Student: The target is bacterial ribose 5-phosphate isomerase B: MIALASDHAGFRYKEQTKALLTELHLHFTDYGTGSAESVDYPDYAHAAADAVSTGRADTGIIICGSGIGVSIVANKHKGVRAAACESVTAAEMARRHNNANVLCFGERLVGWGVAEEMIRIFLSTNFEAGRHTRRVEKIHSLTGR

The starting design is a 76-residue minibinder: SEKLKKILKKFLRKARKEAKKSKSKKDSSFRDLIRIKIELREEIKRKGFDLNDPEVKKKLDKLFRQFERLFKRRSR

The two are predicted to dock like this:
């Protein structure tokens, strides 16, 4: 189960993401927004991040203008490790080294070709574990989230 | 087409091998399944097939369901 959300600035890319996931026969829940009309990004980022935090979703993808604000919101949730990425390499490393469970990015910062590749690599890359496991665990133990 | 059938057969063999190697962990199995679906679609595109062609879509959909069954975690 994949949680999807965007504000108005990421709405088009969220809709394109749904098409990609449908073609792959992947289950998702779209938490909004439902149109390009102006909204407050925390309302939608919270809904998707909460689904990941509670285990209703395995992973999340949240899109806004830059990806930064939604990543801040997502990271306030227990168990969520959101990464705001601007490159395919960043999305890959966020998975391999940081066990990120939410991908955030900005429709204004990356073209769809890059966004599509970030989504593909984020969804399909395993956490390496090893020396990274202890460091990832500290994110939660030090913050109590 | 025989070219498409070869690609599908190759990937079914690949999926069977990967499903056997996949760890019991839910997250690894979930992502390994996604990876092989993506790889198959890219191979079909690279070989010049149209992913929007109804016959290609039909065969791809059928094979994706087979992959899902192979990666499903359960006792026999």
């Amino acid at each position: 189960m994949i949680a999807l959300a965007s504000d108005h600035a990421g709405f088009r890319y969220k809709e394109q993401t749904k098409a990609l996931l449908t073609e792959l026969h992947l289950h998702f829940t779209d938490y909004g927004t439902g149109s390009a009309e102006s909204v407050d990004y925390p309302d939608y980022a919270h809904a998707a991040a909460d689904a990941v935090s509670t285990g209703r979703a395995d992973t999340g993808i949240i899109i806004c203008g830059s990806g930064i604000g939604v990543s801040i919101v997502a990271n306030k949730h227990k168990g969520v490790r959101a990464a705001a990425c601007e490159s395919v390499t960043a999305a890959e490393m966020a998975r391999r080294h940081n066990n990120a469970n939410v991908l955030c990015f900005g429709e204004r910062l990356v073209g769809w070709g890059v966004a599509e590749e970030m989504i593909r690599i984020f969804l399909s890359t395993n956490f390496e574990a090893g020396r990274h496991t202890r460091r990832v665990e500290k994110i939660h133990s030090l913050t109590g989230r | 087409s025989e070219k498409l059938k070869k690609i599908l057969k190759k990937f079914l063999r690949k999926a069977r091998k990967e499903a056997k190697k996949s760890k019991s962990k839910k997250d690894s199995s979930f992502r390994d399944l996604i990876r092989i679906k993506i790889e198959l679609r890219e191979e079909i595109k690279r070989k010049g097939f149209d992913l929007n062609d109804p016959e290609v879509k039909k065969k791809l959909d059928k094979l994706f369901r087979q992959f899902e069954r192979l990666f499903k975690r359960r006792s026999r």

Where do they meet?

Tutor: The binder's second helix crosses a target surface that includes Glu23 to Leu26, Asp58, Thr59, Arg95 and Arg120 to Asn126. Its third helix lies against target His25. The structures and the binding verdicts drawn from them are all computed, not measured. Each design builds on the best so far, the reference.

Student: My budget only covers better binders. Does S28N+I38Y qualify?

Tutor: It doesn't; predicted binding is flat. Binder Asn28 sits closer to target Asn126 than serine does, and Tyr38 adds target Leu20 to the isoleucine's partners, Leu24 and Arg120. The extra contact brings no evident benefit.

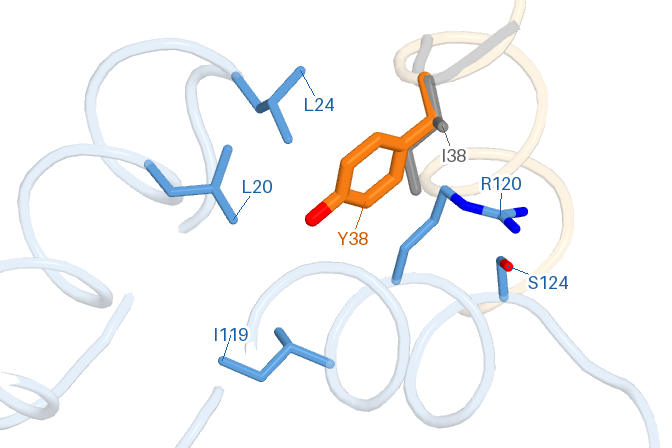
I38Y near target Leu20, Leu24 and Arg120, with the old side chain gray, the new one orange and the target blue. Each close-up shows one of several predicted models, with close polar atoms joined by dashes; the discussion ignores those that don't recur across predictions.

Student: Categorise D32L+D61Q: affinity-enhancing, reducing or neutral?

Tutor: Neutral, by prediction. Binder Leu32 gives up the hydrogen bond to target Asn126, and Gln61, on the third helix, touches target His25 without the aspartate's hydrogen bond. Neither bond looks essential.

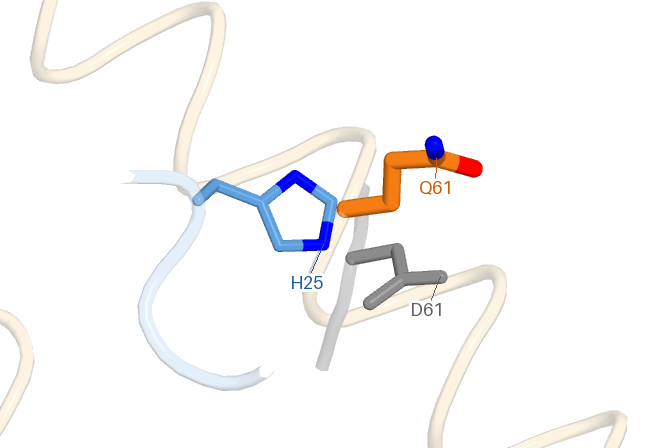
D61Q beside target His25.

Student: Say we engineer in R31E+E42D. Gain, loss or no real change?

Tutor: A large predicted loss. Binder Glu31 replaces a like-charge encounter with a salt bridge to target Arg95, but loses the arginine's hydrogen bonds to the backbone of target Phe122 and Leu123. Asp42 still pairs with target Arg120. Those backbone bonds may matter more than matching charges.

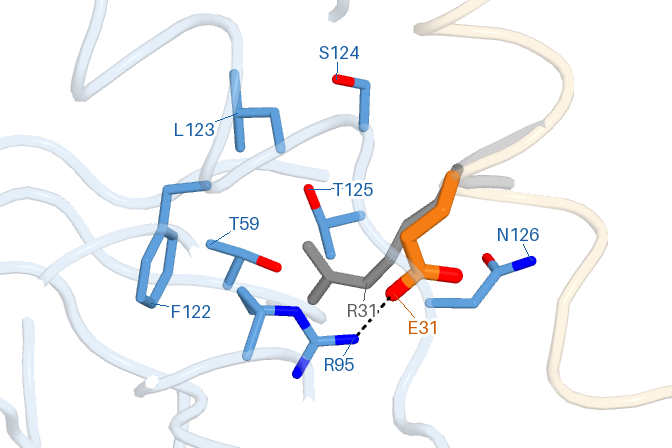
R31E among target Arg95, Phe122, Leu123 and Ser124.

Student: Should D32N+F64I go into affinity maturation?

Tutor: Optional; modelled binding seems unaffected. Binder Asn32 preserves the hydrogen bond to target Asn126, while the smaller Ile64 leaves target Leu24 but stays on His25. The starting design remains the reference.

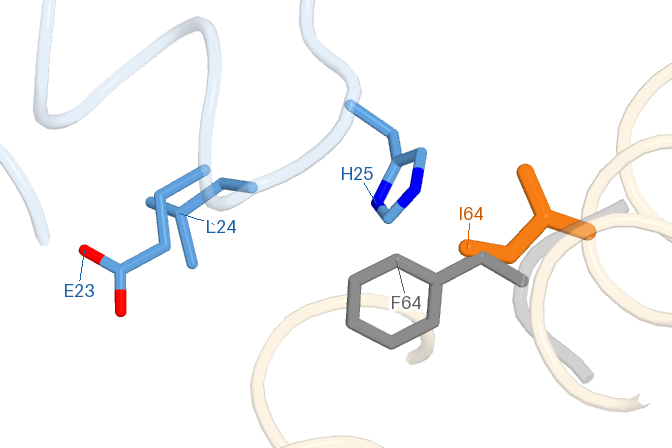
F64I near target Leu24 and His25.

Student: Does R31Q+I34Y impair binding?

Tutor: Yes, severely, in the prediction. Binder Gln31 hydrogen-bonds to target Arg95 but lacks the arginine's backbone bonds. Tyr34 still covers target Leu26 and Leu123 and reaches Met1 and Ile2, while binder Phe30 loses target Ile2 and Thr59. Crowding by the new ring could contribute.

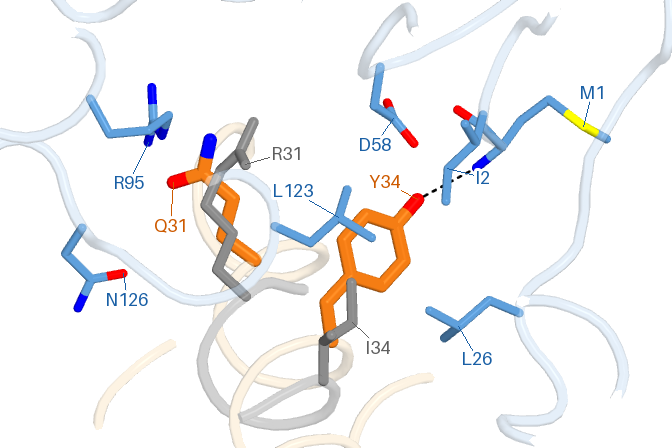
R31Q+I34Y with target Met1, Leu26, Arg95 and Leu123.

Student: Does K37Q+I38V qualify for my budget?

Tutor: It doesn't; expected binding falls sharply. In the reference, binder Lys37 hydrogen-bonds to the backbone of target Leu24 and His25, and Ile38 rests on target Leu24 and Arg120. Both replacements are shorter, but the model cannot place this binder reliably, so there are no new contacts to interpret.

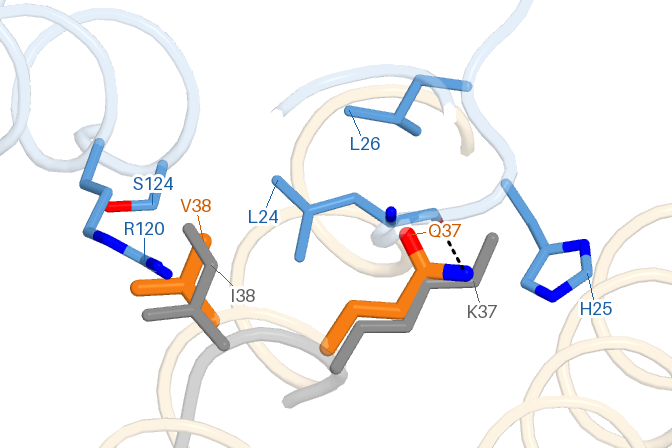
K37Q+I38V near target Leu24, His25 and Arg120.

Student: Which category fits D32G+R41N?

Tutor: Affinity-enhancing, as computed, so this becomes the reference. Binder Gly32 drops the bond to target Asn126. Asn41 trades a salt bridge with target Glu23 for a hydrogen bond and still touches Leu24. Binder Lys45 now pairs with that glutamate, and loop residue Leu51 settles against it. Perhaps the shorter side chain makes room for them, though neither swap is tested alone.

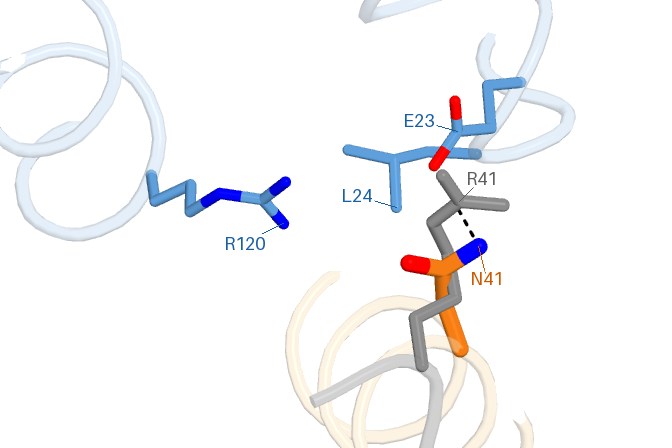
R41N beside target Glu23 and Leu24.

Student: Suppose we introduce F30Y+I38V. Gain, loss or neither?

Tutor: A predicted loss. Binder Tyr30 hydrogen-bonds to the backbone of target Met1 but leaves Thr59, and Val38 shifts from target Leu24 toward Ser124. Binder Asp27 also loses its salt bridge to target Arg95. The new bond apparently cannot make up for these changes.

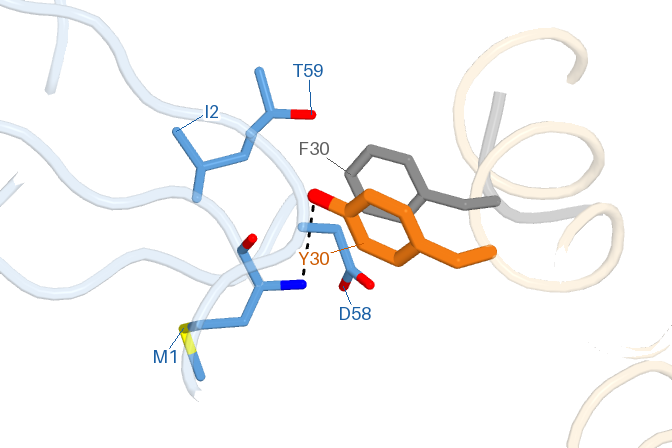
F30Y near target Met1, Asp58 and Thr59.

Student: Should I34T+N41H enter the maturation round?

Tutor: No; it seems to undermine modelled binding. Binder Thr34 holds target Leu26 and Leu123 but loses Ser124, and His41 retains the hydrogen bond to target Glu23. Binder Arg35 loses its bond to the target's Ser124 backbone, which may be part of the cost.

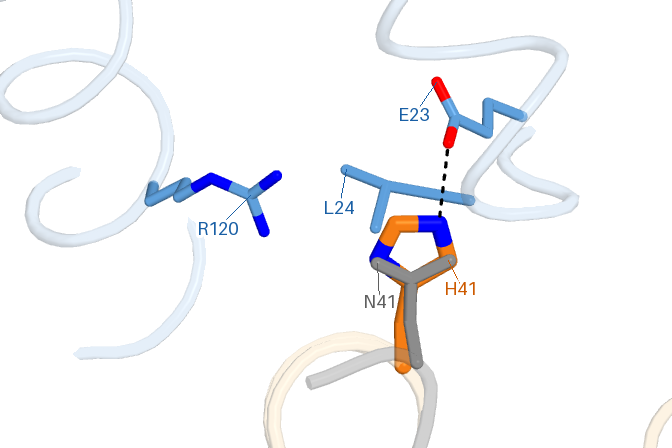
N41H beside target Glu23 and Leu24.

Student: Does K26P+F64L impair binding?

Tutor: No, it improves predicted binding and becomes the reference. Binder Lys26 only grazes target Asp58 by this stage, and proline makes no lasting contact. Leu64 rests on target His25, as phenylalanine does. Proline can suit the start of a helix, but the contacts don't explain the gain.

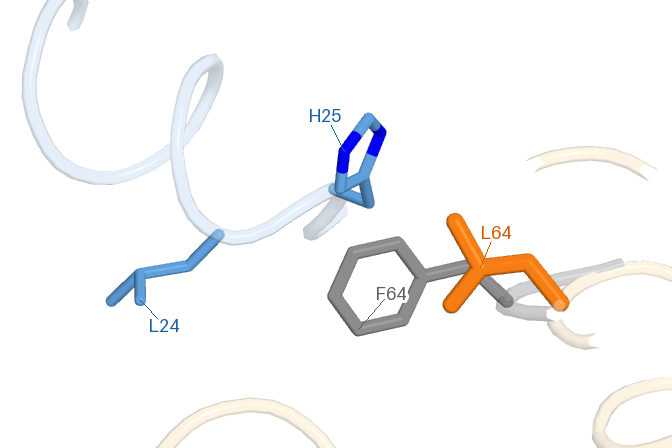
F64L near target Leu24 and His25.

Student: Would R31F+L51S earn a place in my budget?

Tutor: No; computed binding drops steeply. Binder Phe31 lies against target Arg95, but its ring cannot supply the arginine's hydrogen bonds to target Thr59, Phe122 and Leu123. In the loop, Ser51 loses leucine's contact with target Glu23. Either change could be costly.

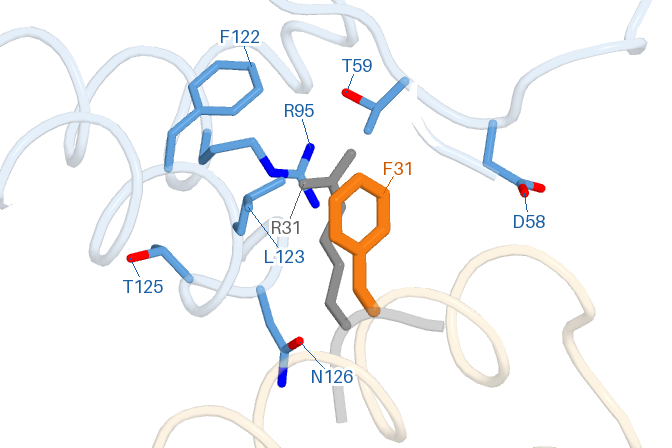
R31F among target Thr59, Arg95, Phe122 and Leu123.

Student: How would you categorise I34F+K37L?

Tutor: Strongly affinity-reducing, in the model. Binder Phe34 spreads onto target Ile2 and Thr59, while binder Phe30 loses Thr59, again suggesting crowding. Leu37 still touches target Leu26 but has no amine to bond with the target's His25 backbone.

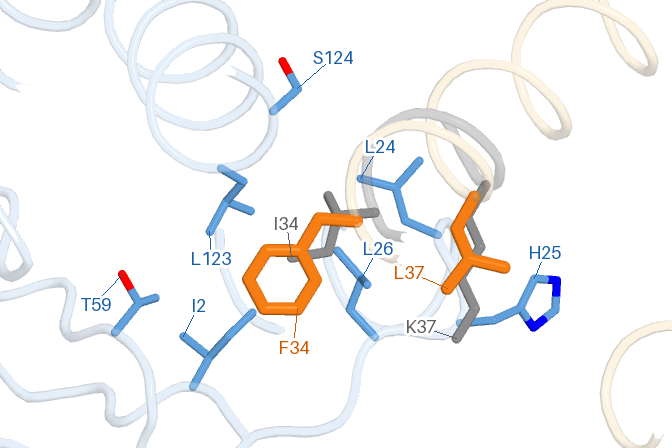
I34F+K37L with target Ile2, His25, Leu26 and Thr59.

Student: Say we make R31K+K37E. Gain, loss or no change?

Tutor: A large predicted loss, with no trustworthy placement of the binder. Lysine at binder position 31 keeps the charge but lacks arginine's branched set of hydrogen-bond donors, and glutamate at 37 cannot donate to a backbone carbonyl. Both may weaken the hold on the target's backbone, but that is inference from chemistry alone.

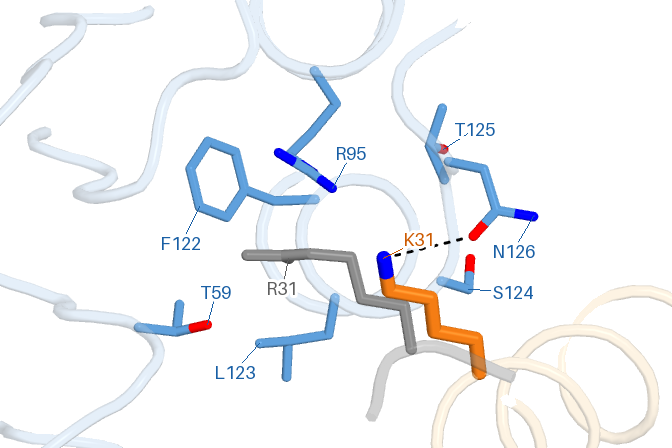
R31K near target Thr59, Arg95, Phe122 and Leu123.

Student: Should I34N+L64I go into maturation?

Tutor: Yes; it seems to boost predicted binding, making it the reference. Binder Asn34 stays on target Leu26 and hydrogen-bonds to the Leu123 backbone, which binder Arg31 now releases. Ile64 keeps target His25, and binder Glu68 regains a bond to target His27. The asparagine's bond is a plausible cause, though the paired swaps share the credit.

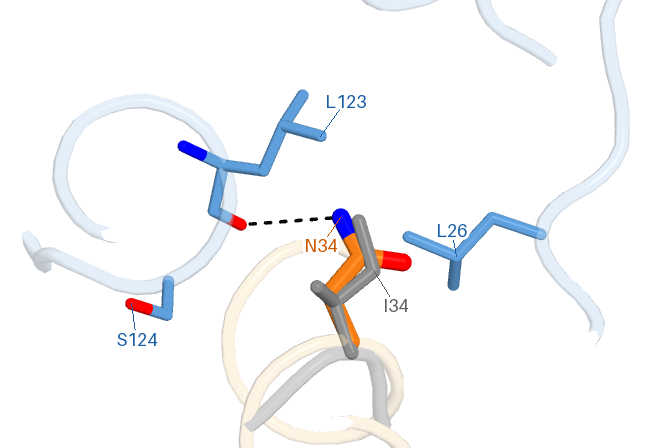
I34N among target Leu26, Leu123 and Ser124.

Student: Does I38V+N41H impair binding?

Tutor: Yes, predicted binding is badly impaired. Binder Val38 exchanges target Leu24 for Ser124. The larger His41 bonds to target His25 and the Glu23 backbone, while binder Leu51 comes away from Glu23. Each swap also appears in an earlier weaker design, so both are suspect.

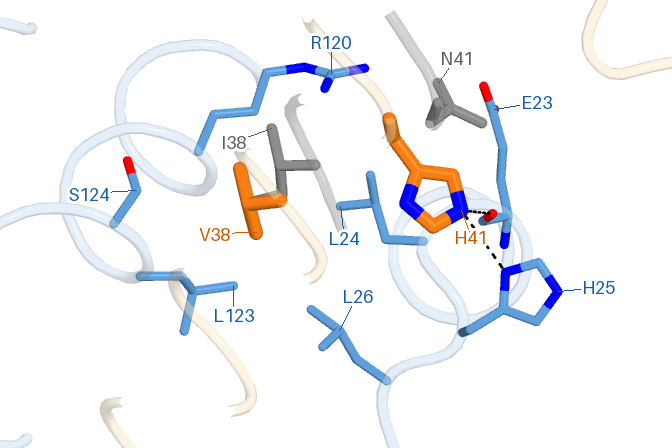
I38V+N41H with target Glu23, Leu24, His25 and Ser124.

Student: Does R35H+R73E qualify on my budget?

Tutor: It doesn't; expected binding goes far down. Binder His35 touches target Ser124 without the arginine's backbone bond, and binder Arg31 loses its bond to target Phe122. Loop residue 73 goes from brushing target Met1 to no stable contact, so position 35 seems the likelier cause.

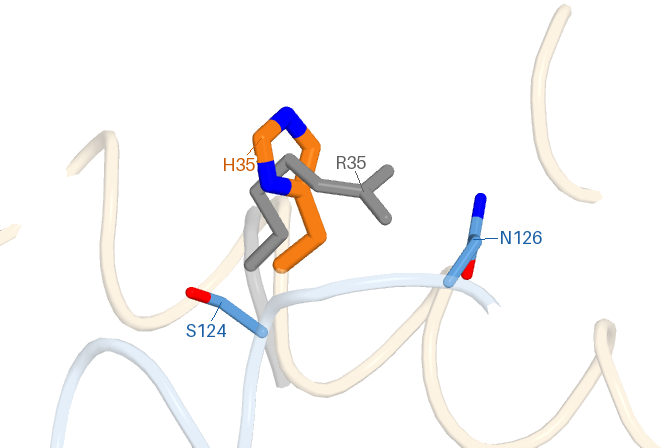
R35H near target Ser124 and Asn126.

Student: Categorise F30Y+I64M.

Tutor: Affinity-reducing, by prediction. Binder Tyr30 leaves target Thr59 and scarcely reaches Asp58, while Met64 stays on target His25. Binder Asn34 and Arg35 both lose their bonds to the target's backbone. The added hydroxyl may fit poorly, since both Tyr30 designs lose Thr59.

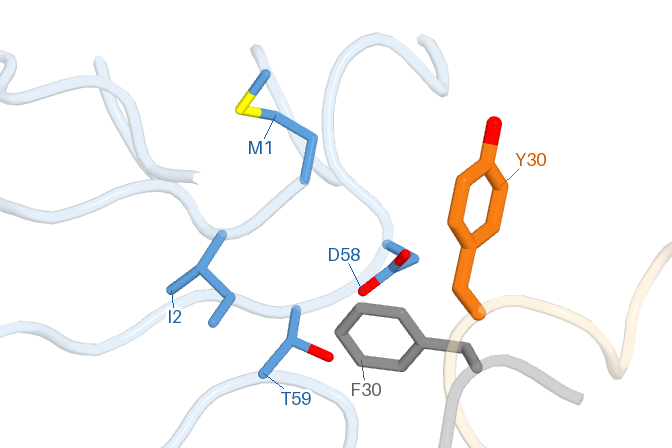
F30Y near target Asp58 and Thr59.

Student: With G32F+E42Q, is it gain, loss or no real change?

Tutor: A predicted loss. Binder Phe32, like glycine, finds no steady partner, while uncharged Gln42 forfeits the salt bridge to target Arg120. Binder Asp27 and Arg35 also lose their bonds to the target. The missing charge is a reasonable suspect, though the added ring could contribute.

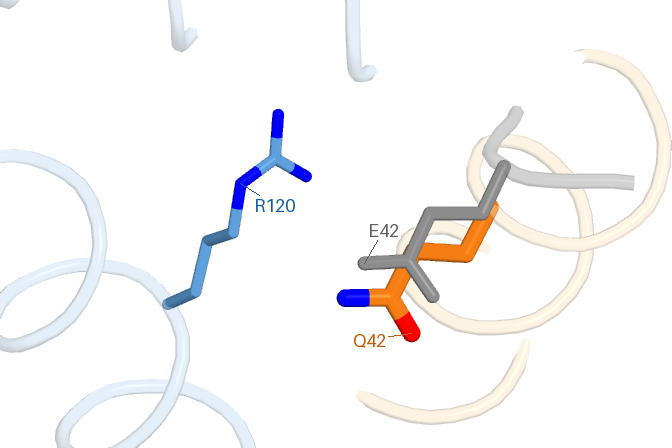
E42Q beside target Arg120.

Student: Which design is best overall?

Tutor: The one carrying K26P+D32G+I34N+R41N+F64I, with a confidently modelled interface and far better predicted binding than the start: SEKLKKILKKFLRKARKEAKKSKSKPDSSFRGLNRIKIELNEEIKRKGFDLNDPEVKKKLDKLIRQFERLFKRRSR

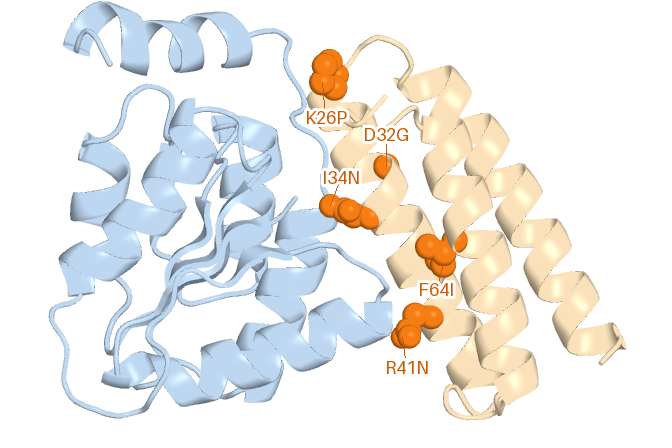
The final complex, with the target pale blue, the binder pale orange and side chains that differ from the start as orange spheres.

Student: So what does this target want from a binder?

Tutor: The predictions favor a helix that hydrogen-bonds to the target's exposed backbone: binder Arg31 to Phe122, Asn34 to Leu123, Arg35 to Ser124 and Lys37 to His25. Every design replacing Arg31, Arg35 or Lys37 fares much worse, although always alongside a second swap.

Around those bonds, they favor binder Phe30 on target Asp58 and Thr59, Ile38 on Leu24, a compact Asn41 at Glu23, and a branched hydrophobic residue at 64 on His25. The salt bridges seem worth keeping: binder Asp27 to target Arg95, Glu42 to Arg120 and Lys45 to Glu23. Binder positions 32 and 61 appear not to need their original hydrogen bonds.

They argue against tyrosine at binder position 30, aromatic rings at 34, valine at 38 and histidine at 41, and against trading Arg31's backbone bonding for a better charge match.